# A minibinder against an arginine-rich surface of a Chloroflexota hydrolase

The surface covered by the binder consisted of a helical face, where small alanines lay among arginines, and several neighbouring loops with exposed backbone. It belonged to a gamma-glutamyl-gamma-aminobutyrate hydrolase family protein from unclassified Chloroflexota. The binder was a helical protein of 72 residues.

Target sequence: MTEVERRPRVALTIGKATTARSLASRRSYVDALERAGAEVVVVEPGDELPADVDALCIAGGPDIAPGRYGESDPGHLAKEPDPPRDELELDAATRAFARDLPVLGICRGFQVLNVARGGKLVLHVDDHEPDDPGGVRAHREVIVRSGSKLAEACGSERLDVNSRHHQAVTEELLGRGLVPTAAVGGLVEAFEATDQRWVLGVQWHPERTAEVSPEARRIFDAFVAAAARTTASAR

Starting binder sequence: MTPSEKLKKFFEKKGMNFKDIVKFLKKAYKDDKEALKILDAFEKDNDKSSLAELYNYLDTLIDKGDLKDLFQ

In the starting design, binder helix 3 lay across target Ala20, Ala24 and Arg27. Helix 4 met the same target helix between Arg21 and Arg35 and also reached the loops bearing Gly134, Arg208 and Ala210. Each candidate was made from the best design so far and compared with it. All structures and binding effects described here are computational predictions, which only experiments could confirm.

## Contacts along the target helix

The Glu53→Arg mutation in binder helix 4 scored far below the starting design. The glutamate had rested against target Arg21 and formed salt bridges with Arg21 and Arg208, whereas the arginine candidate could not be placed on the target with confidence. Repulsion from those arginines was the likely cause, and Glu53 was retained.

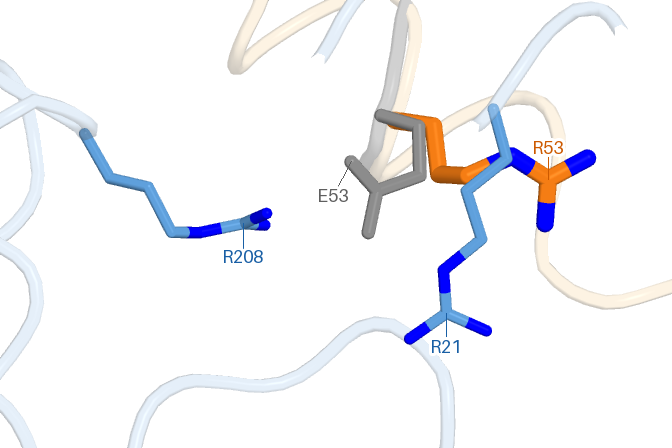
Glu53→Arg is overlaid on the earlier design's pose, with the old side chain in gray, the new one in orange, and target Arg21 and Arg208 in blue. Only one of the repeated predictions is pictured each time, with dashes for its possible hydrogen bonds; the discussion ignores those that don't recur across predictions.

In helix 3, Asp45→Glu scored above the starting design and was carried forward. The aspartate had only grazed target Ala20, but the glutamate packed against it and hydrogen-bonded to its backbone. The extra methylene probably supplied the necessary reach without altering the charge. Elsewhere, the salt bridge to target Arg27 passed from binder Glu34 to binder Asp32.

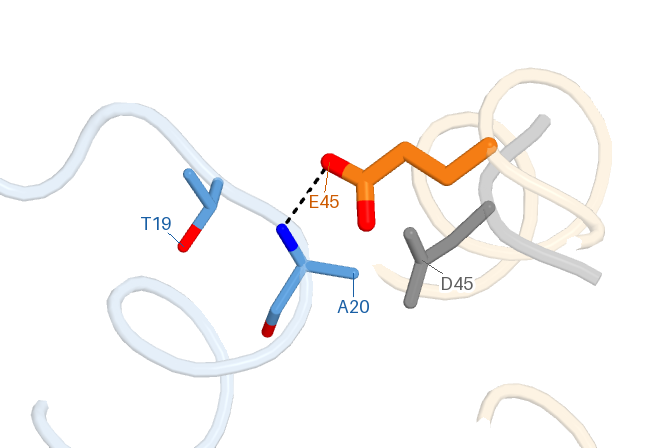
Asp45→Glu is shown beside target Thr19 and Ala20.

One helical turn away, Ala41→Val scored below the best design so far and was dropped. Alanine had touched only target Ala20, while valine also reached Thr19 and Leu23. Some contacts formed elsewhere, but binder Ile38 lost its packing on target Ala24 and Arg27. The branched side chain may have disturbed a close fit between the helices, and valine also favors helical structure less than alanine does.

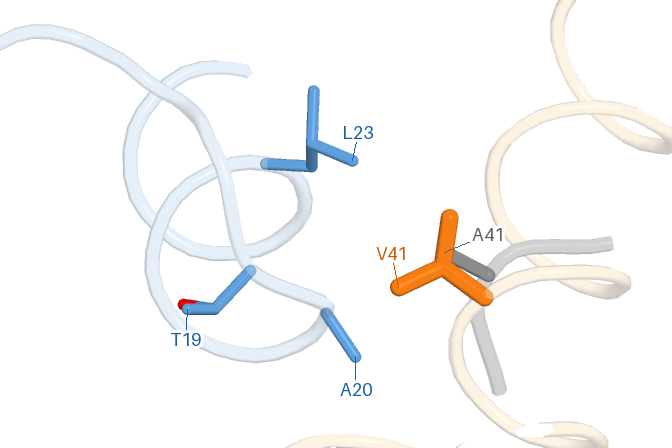
Ala41→Val is shown with target Thr19, Ala20 and Leu23.

The candidate carrying Glu34→Phe, also in helix 3, scored far below the best design so far. Glu34 had been lying against target Arg27, and with phenylalanine no reliable binding arrangement emerged. Even without a direct salt bridge in this background, the glutamate may have helped offset the arginine's charge. It was kept.

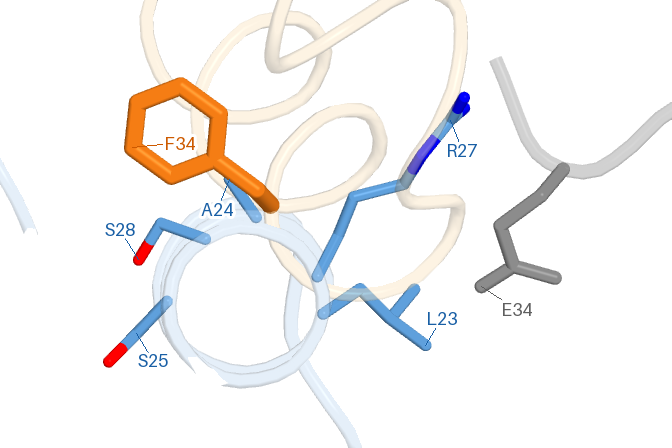
Glu34→Phe is overlaid on the earlier design's pose near target Leu23, Ala24, Ser25, Arg27 and Ser28.

With Asn56→Tyr in helix 4, the binder scored below the best design so far. Asparagine had packed against target Arg208. Tyrosine preserved that contact, extended to Ala24 and Ser25, and hydrogen-bonded to Ser28. These added contacts did not explain the decline, although fitting a large ring into the middle of the interface may have carried a cost. Asn56 stayed.

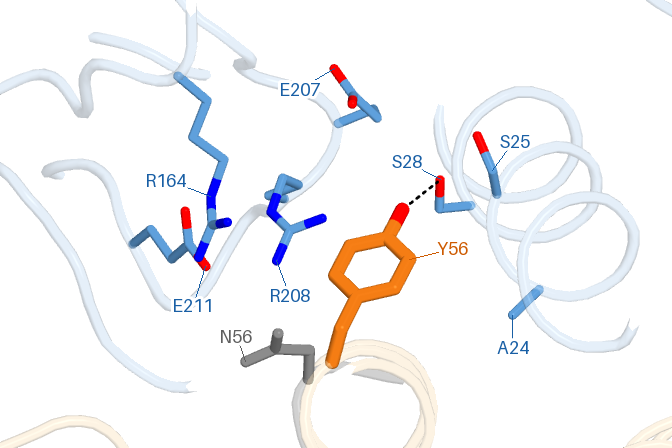
Asn56→Tyr is shown among target Ala24, Ser25, Ser28, Arg164, Glu207, Arg208 and Glu211.

Glu53→Asp scored above the best design so far and took its place. In the parent design, Glu53 had paired only with target Arg21, whereas aspartate packed on Arg21 and bridged to both Arg21 and Arg208. Hydrogen bonds also appeared between the binder Ala52 backbone and target Arg208, and between binder Asn56 and target Ser28. The shorter acid may have seated helix 4 more snugly. Meanwhile, binder Glu34 took back the Arg27 salt bridge from Asp32, and binder Ile38 lost contact with target Ala24 and Arg27.

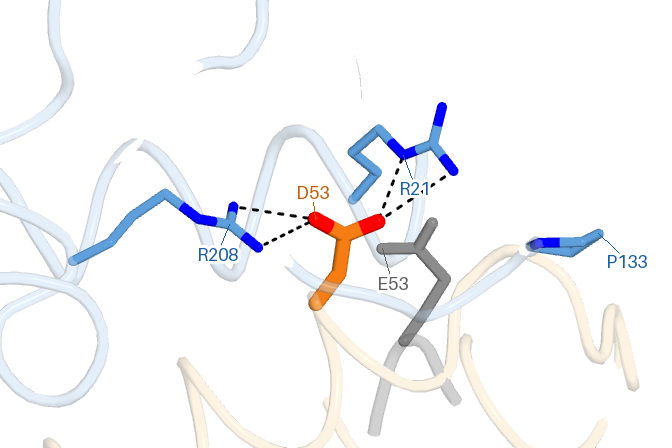
Glu53→Asp is shown with target Arg21, Pro133 and Arg208.

On this new background, Glu34→Trp scored far below the best design so far and was discarded. Tryptophan lay against target Arg27 but could not reproduce the glutamate's salt bridge, and binder Asn56 lost its hydrogen bond to target Ser28. Aromatic rings often stack well on arginine, yet both aromatic candidates at position 34 suggested that an acid suited this site better.

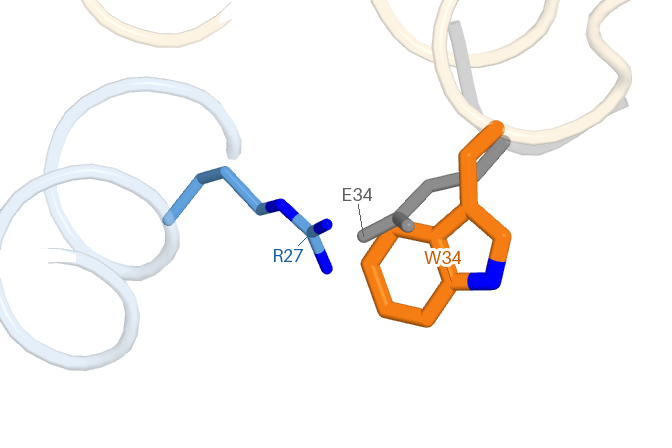
Glu34→Trp is shown beside target Arg27.

## The Ala210 loop and the centre of the interface

Further along helix 4, Asp59→Gln scored above the best design so far and was adopted. Aspartate had packed on target Ala210, and glutamine covered Thr209 as well. Binder helix 1 also joined the interface, with Pro3 and Ser4 resting on Ala210 and Ser4 forming a backbone-to-backbone hydrogen bond with it. Binder Ala52 lost its hydrogen bond to target Arg208, but a close approach of like charges, binder Lys64 and target Arg27, also disappeared. The longer, neutral amide may have suited this uncharged stretch of loop better.

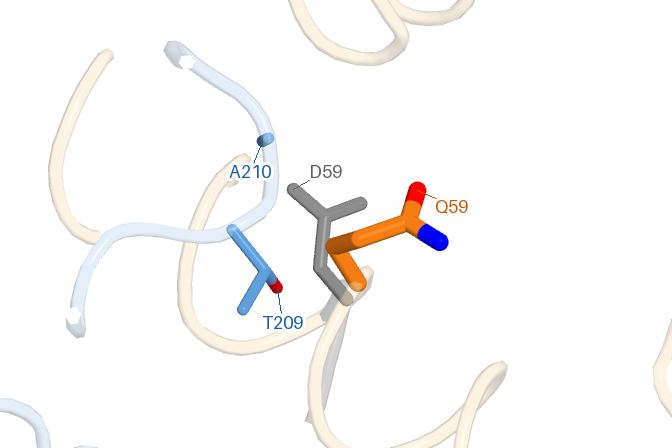
Asp59→Gln is shown with target Thr209 and Ala210.

The helix 3 mutation Phe42→Leu scored far below the best design so far. Phenylalanine had spanned target Ala20 and Ala24, but leucine reached only Ala20, and the binder shifted on the target. New contacts formed with target Arg21 and Arg27, while helix 1 lost its hold on Ala210. The broad ring, which was retained, probably helped position the whole binder by filling the space over the small alanines.

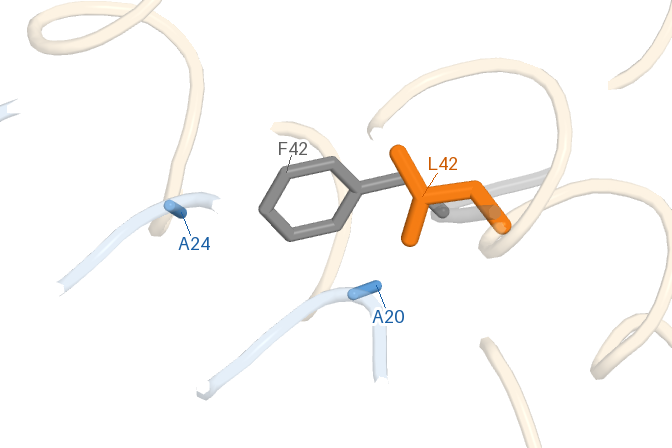
Phe42→Leu is shown against target Ala20 and Ala24.

A candidate combining Asp53→Gln and Asn56→Arg scored far below the best design so far, and neither mutation was kept. Asp53 had paired with target Arg21 and Arg208, while Asn56 had packed on Arg208 and hydrogen-bonded to the backbone of Thr209 and Ala210. After the change, the binder's placement was uncertain. Removing an acid and adding a base beside these arginines was plausibly unfavorable, but the effects could not be separated.

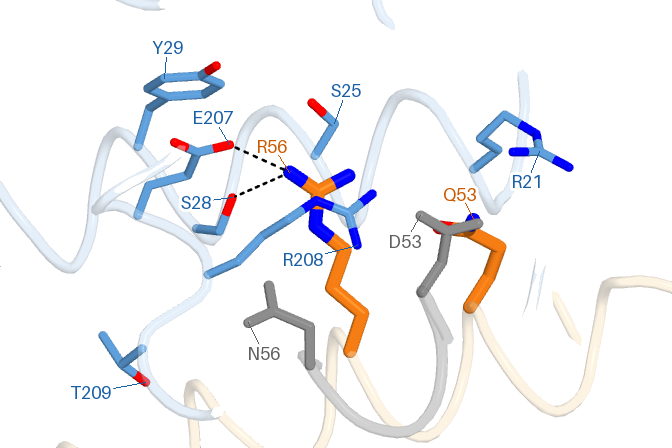
Asp53→Gln and Asn56→Arg are shown with target Arg21, Ser25, Ser28, Tyr29, Glu207, Arg208 and Thr209.

## The binder loops and the rim of the interface

Ser50→Leu, in the loop before helix 4, scored about level with the best design so far and was not adopted. Serine had scarcely reached target Arg21, whereas leucine packed against it. Binder Ile38 and Thr60 gained contacts with target Arg27 and Asp31, respectively, but helix 1 came away from Ala210. The gains and losses may have cancelled.

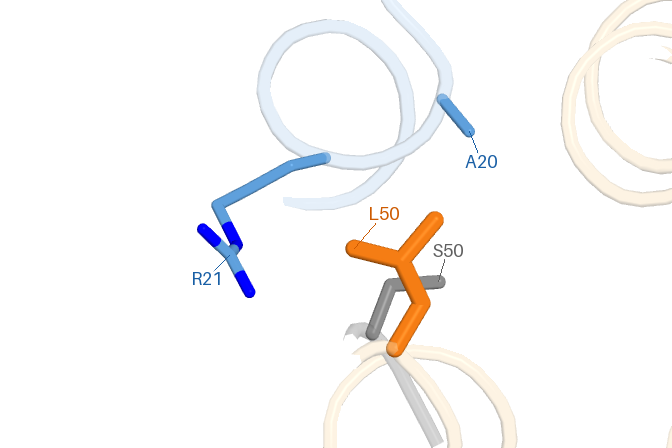
Ser50→Leu is shown beside target Ala20 and Arg21.

Together, Pro3→His and Ile38→Thr scored below the best design so far and were set aside. Histidine kept proline's packing on target Ala210 and added a backbone hydrogen bond, while threonine touched Ala24 in addition to isoleucine's partner, Leu23. However, binder Ser49 lost its hydrogen bonding to target Arg21, binder Thr60 left target Ser28, and binder Lys64 again approached target Arg27. These indirect changes may have outweighed the gains, although neither mutation could be singled out.

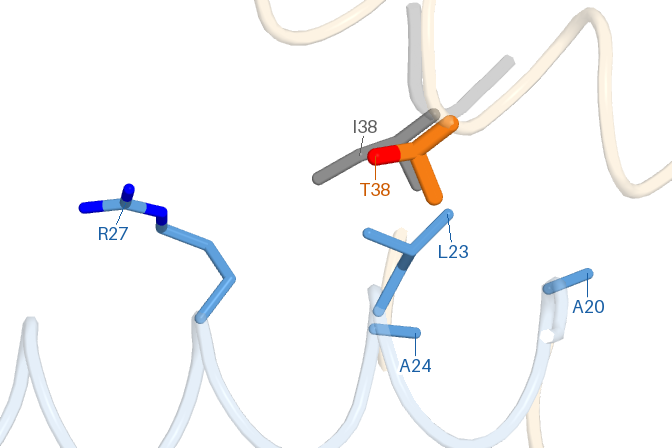
Ile38→Thr is shown with target Ala20, Leu23, Ala24 and Arg27.

Pairing Ser50→Leu with Leu67→Lys gave a candidate that scored above the best design so far, and both mutations were carried forward. Leu50 again packed on target Arg21, while loop position 67 had no lasting target contact before or after. Binder Ser49 lost a hydrogen bond to Arg21, and binder Gln59 and Asp63 lost contacts with target Thr209. Because Ser50→Leu alone had made little difference, Lys67 appeared to contribute, by itself or in combination, but the contacts did not reveal how.

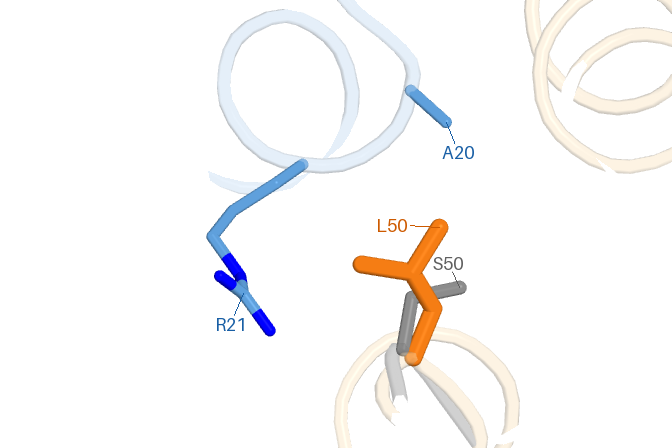
Ser50→Leu in the paired candidate is shown with target Ala20 and Arg21.

At the adjacent loop position, Ser49→Arg scored about the same as the best design so far, and serine remained. Both side chains packed against target Pro133. In contrast to position 53, this site tolerated a positive charge, perhaps because a side chain at the rim could point its charged end toward solvent.

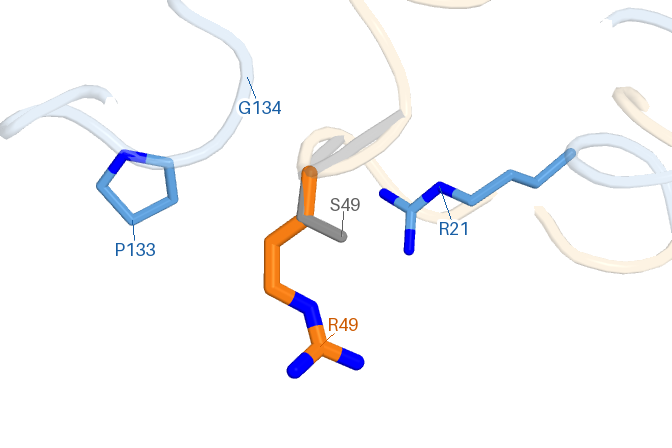
Ser49→Arg is shown near target Arg21, Pro133 and Gly134.

The Leu50→Glu candidate scored below the best design so far, so leucine was kept. Its packing on target Arg21 gave way to glancing contacts with Arg21 and Arg164, with no salt bridge. Binder Ser49 left target Pro133 and binder Ala52 lost its backbone hydrogen bond to target Gly134, although contacts formed with target Thr19 and Thr209. The acid may have unsettled the loop without getting close enough to pair with an arginine.

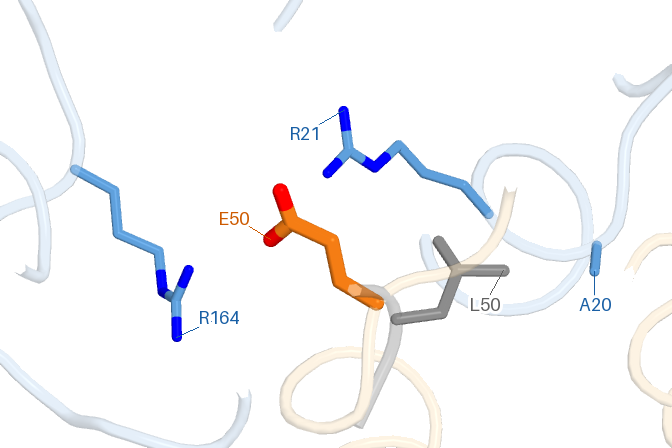
Leu50→Glu is shown with target Ala20, Arg21 and Arg164.

In helix 1, Pro3→Ser scored on a par with the best design so far and was not taken up. Both residues packed on target Ala210, and serine added a backbone-to-backbone hydrogen bond, consistent with its having the amide hydrogen that proline lacks. That bond brought no evident gain in predicted binding.

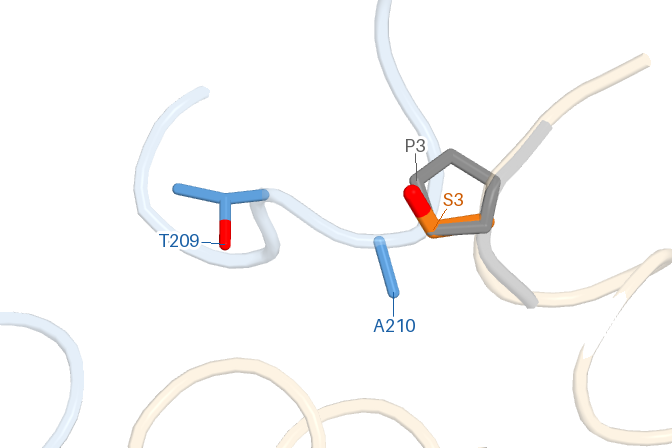
Pro3→Ser is shown beside target Thr209 and Ala210.

## The interface as a whole

The best design overall carried Asp45→Glu, Ser50→Leu, Glu53→Asp, Asp59→Gln and Leu67→Lys. It scored far above the starting design, and its interface was predicted with confidence.

Final binder sequence: MTPSEKLKKFFEKKGMNFKDIVKFLKKAYKDDKEALKILDAFEKENDKSLLADLYNYLQTLIDKGDKKDLFQ

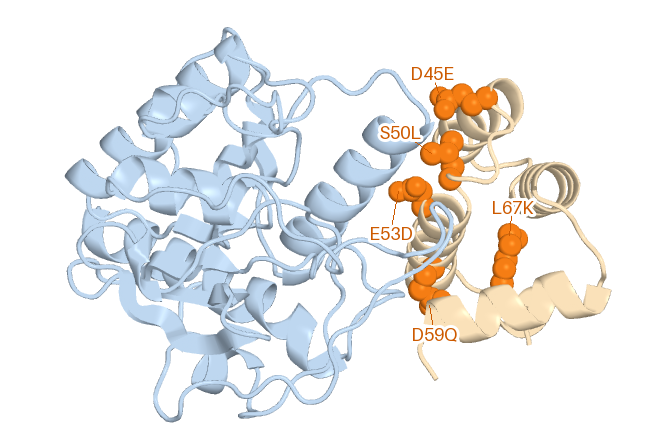
The whole final complex is shown with the target in pale blue, the binder in pale orange and the side chains that differ from the start as orange spheres.

The predictions favored a binder with acids placed directly against the target's arginines: aspartate at position 53 for Arg21 and Arg208, and glutamate at 34 for Arg27. Over target Ala20 and Ala24, they favored a broad phenylalanine at binder position 42, a small alanine at 41 and a glutamate at 45 long enough to reach the backbone. Along the target loop from Arg208 to Ala210, the neutral amides of binder Asn56 and Gln59 did best. Leucine at 50 was favored together with lysine at 67, while positions 3 and 49 tolerated the single substitutions tried.

The predictions argued against a positive charge at binder position 53, aromatic rings at 34, a smaller aliphatic side chain at 42, added bulk at 41 or 56, and glutamate at 50. Extra contacts alone did not ensure better predicted binding, which appeared to depend on matching each side chain's charge and size to the patch of target it faced.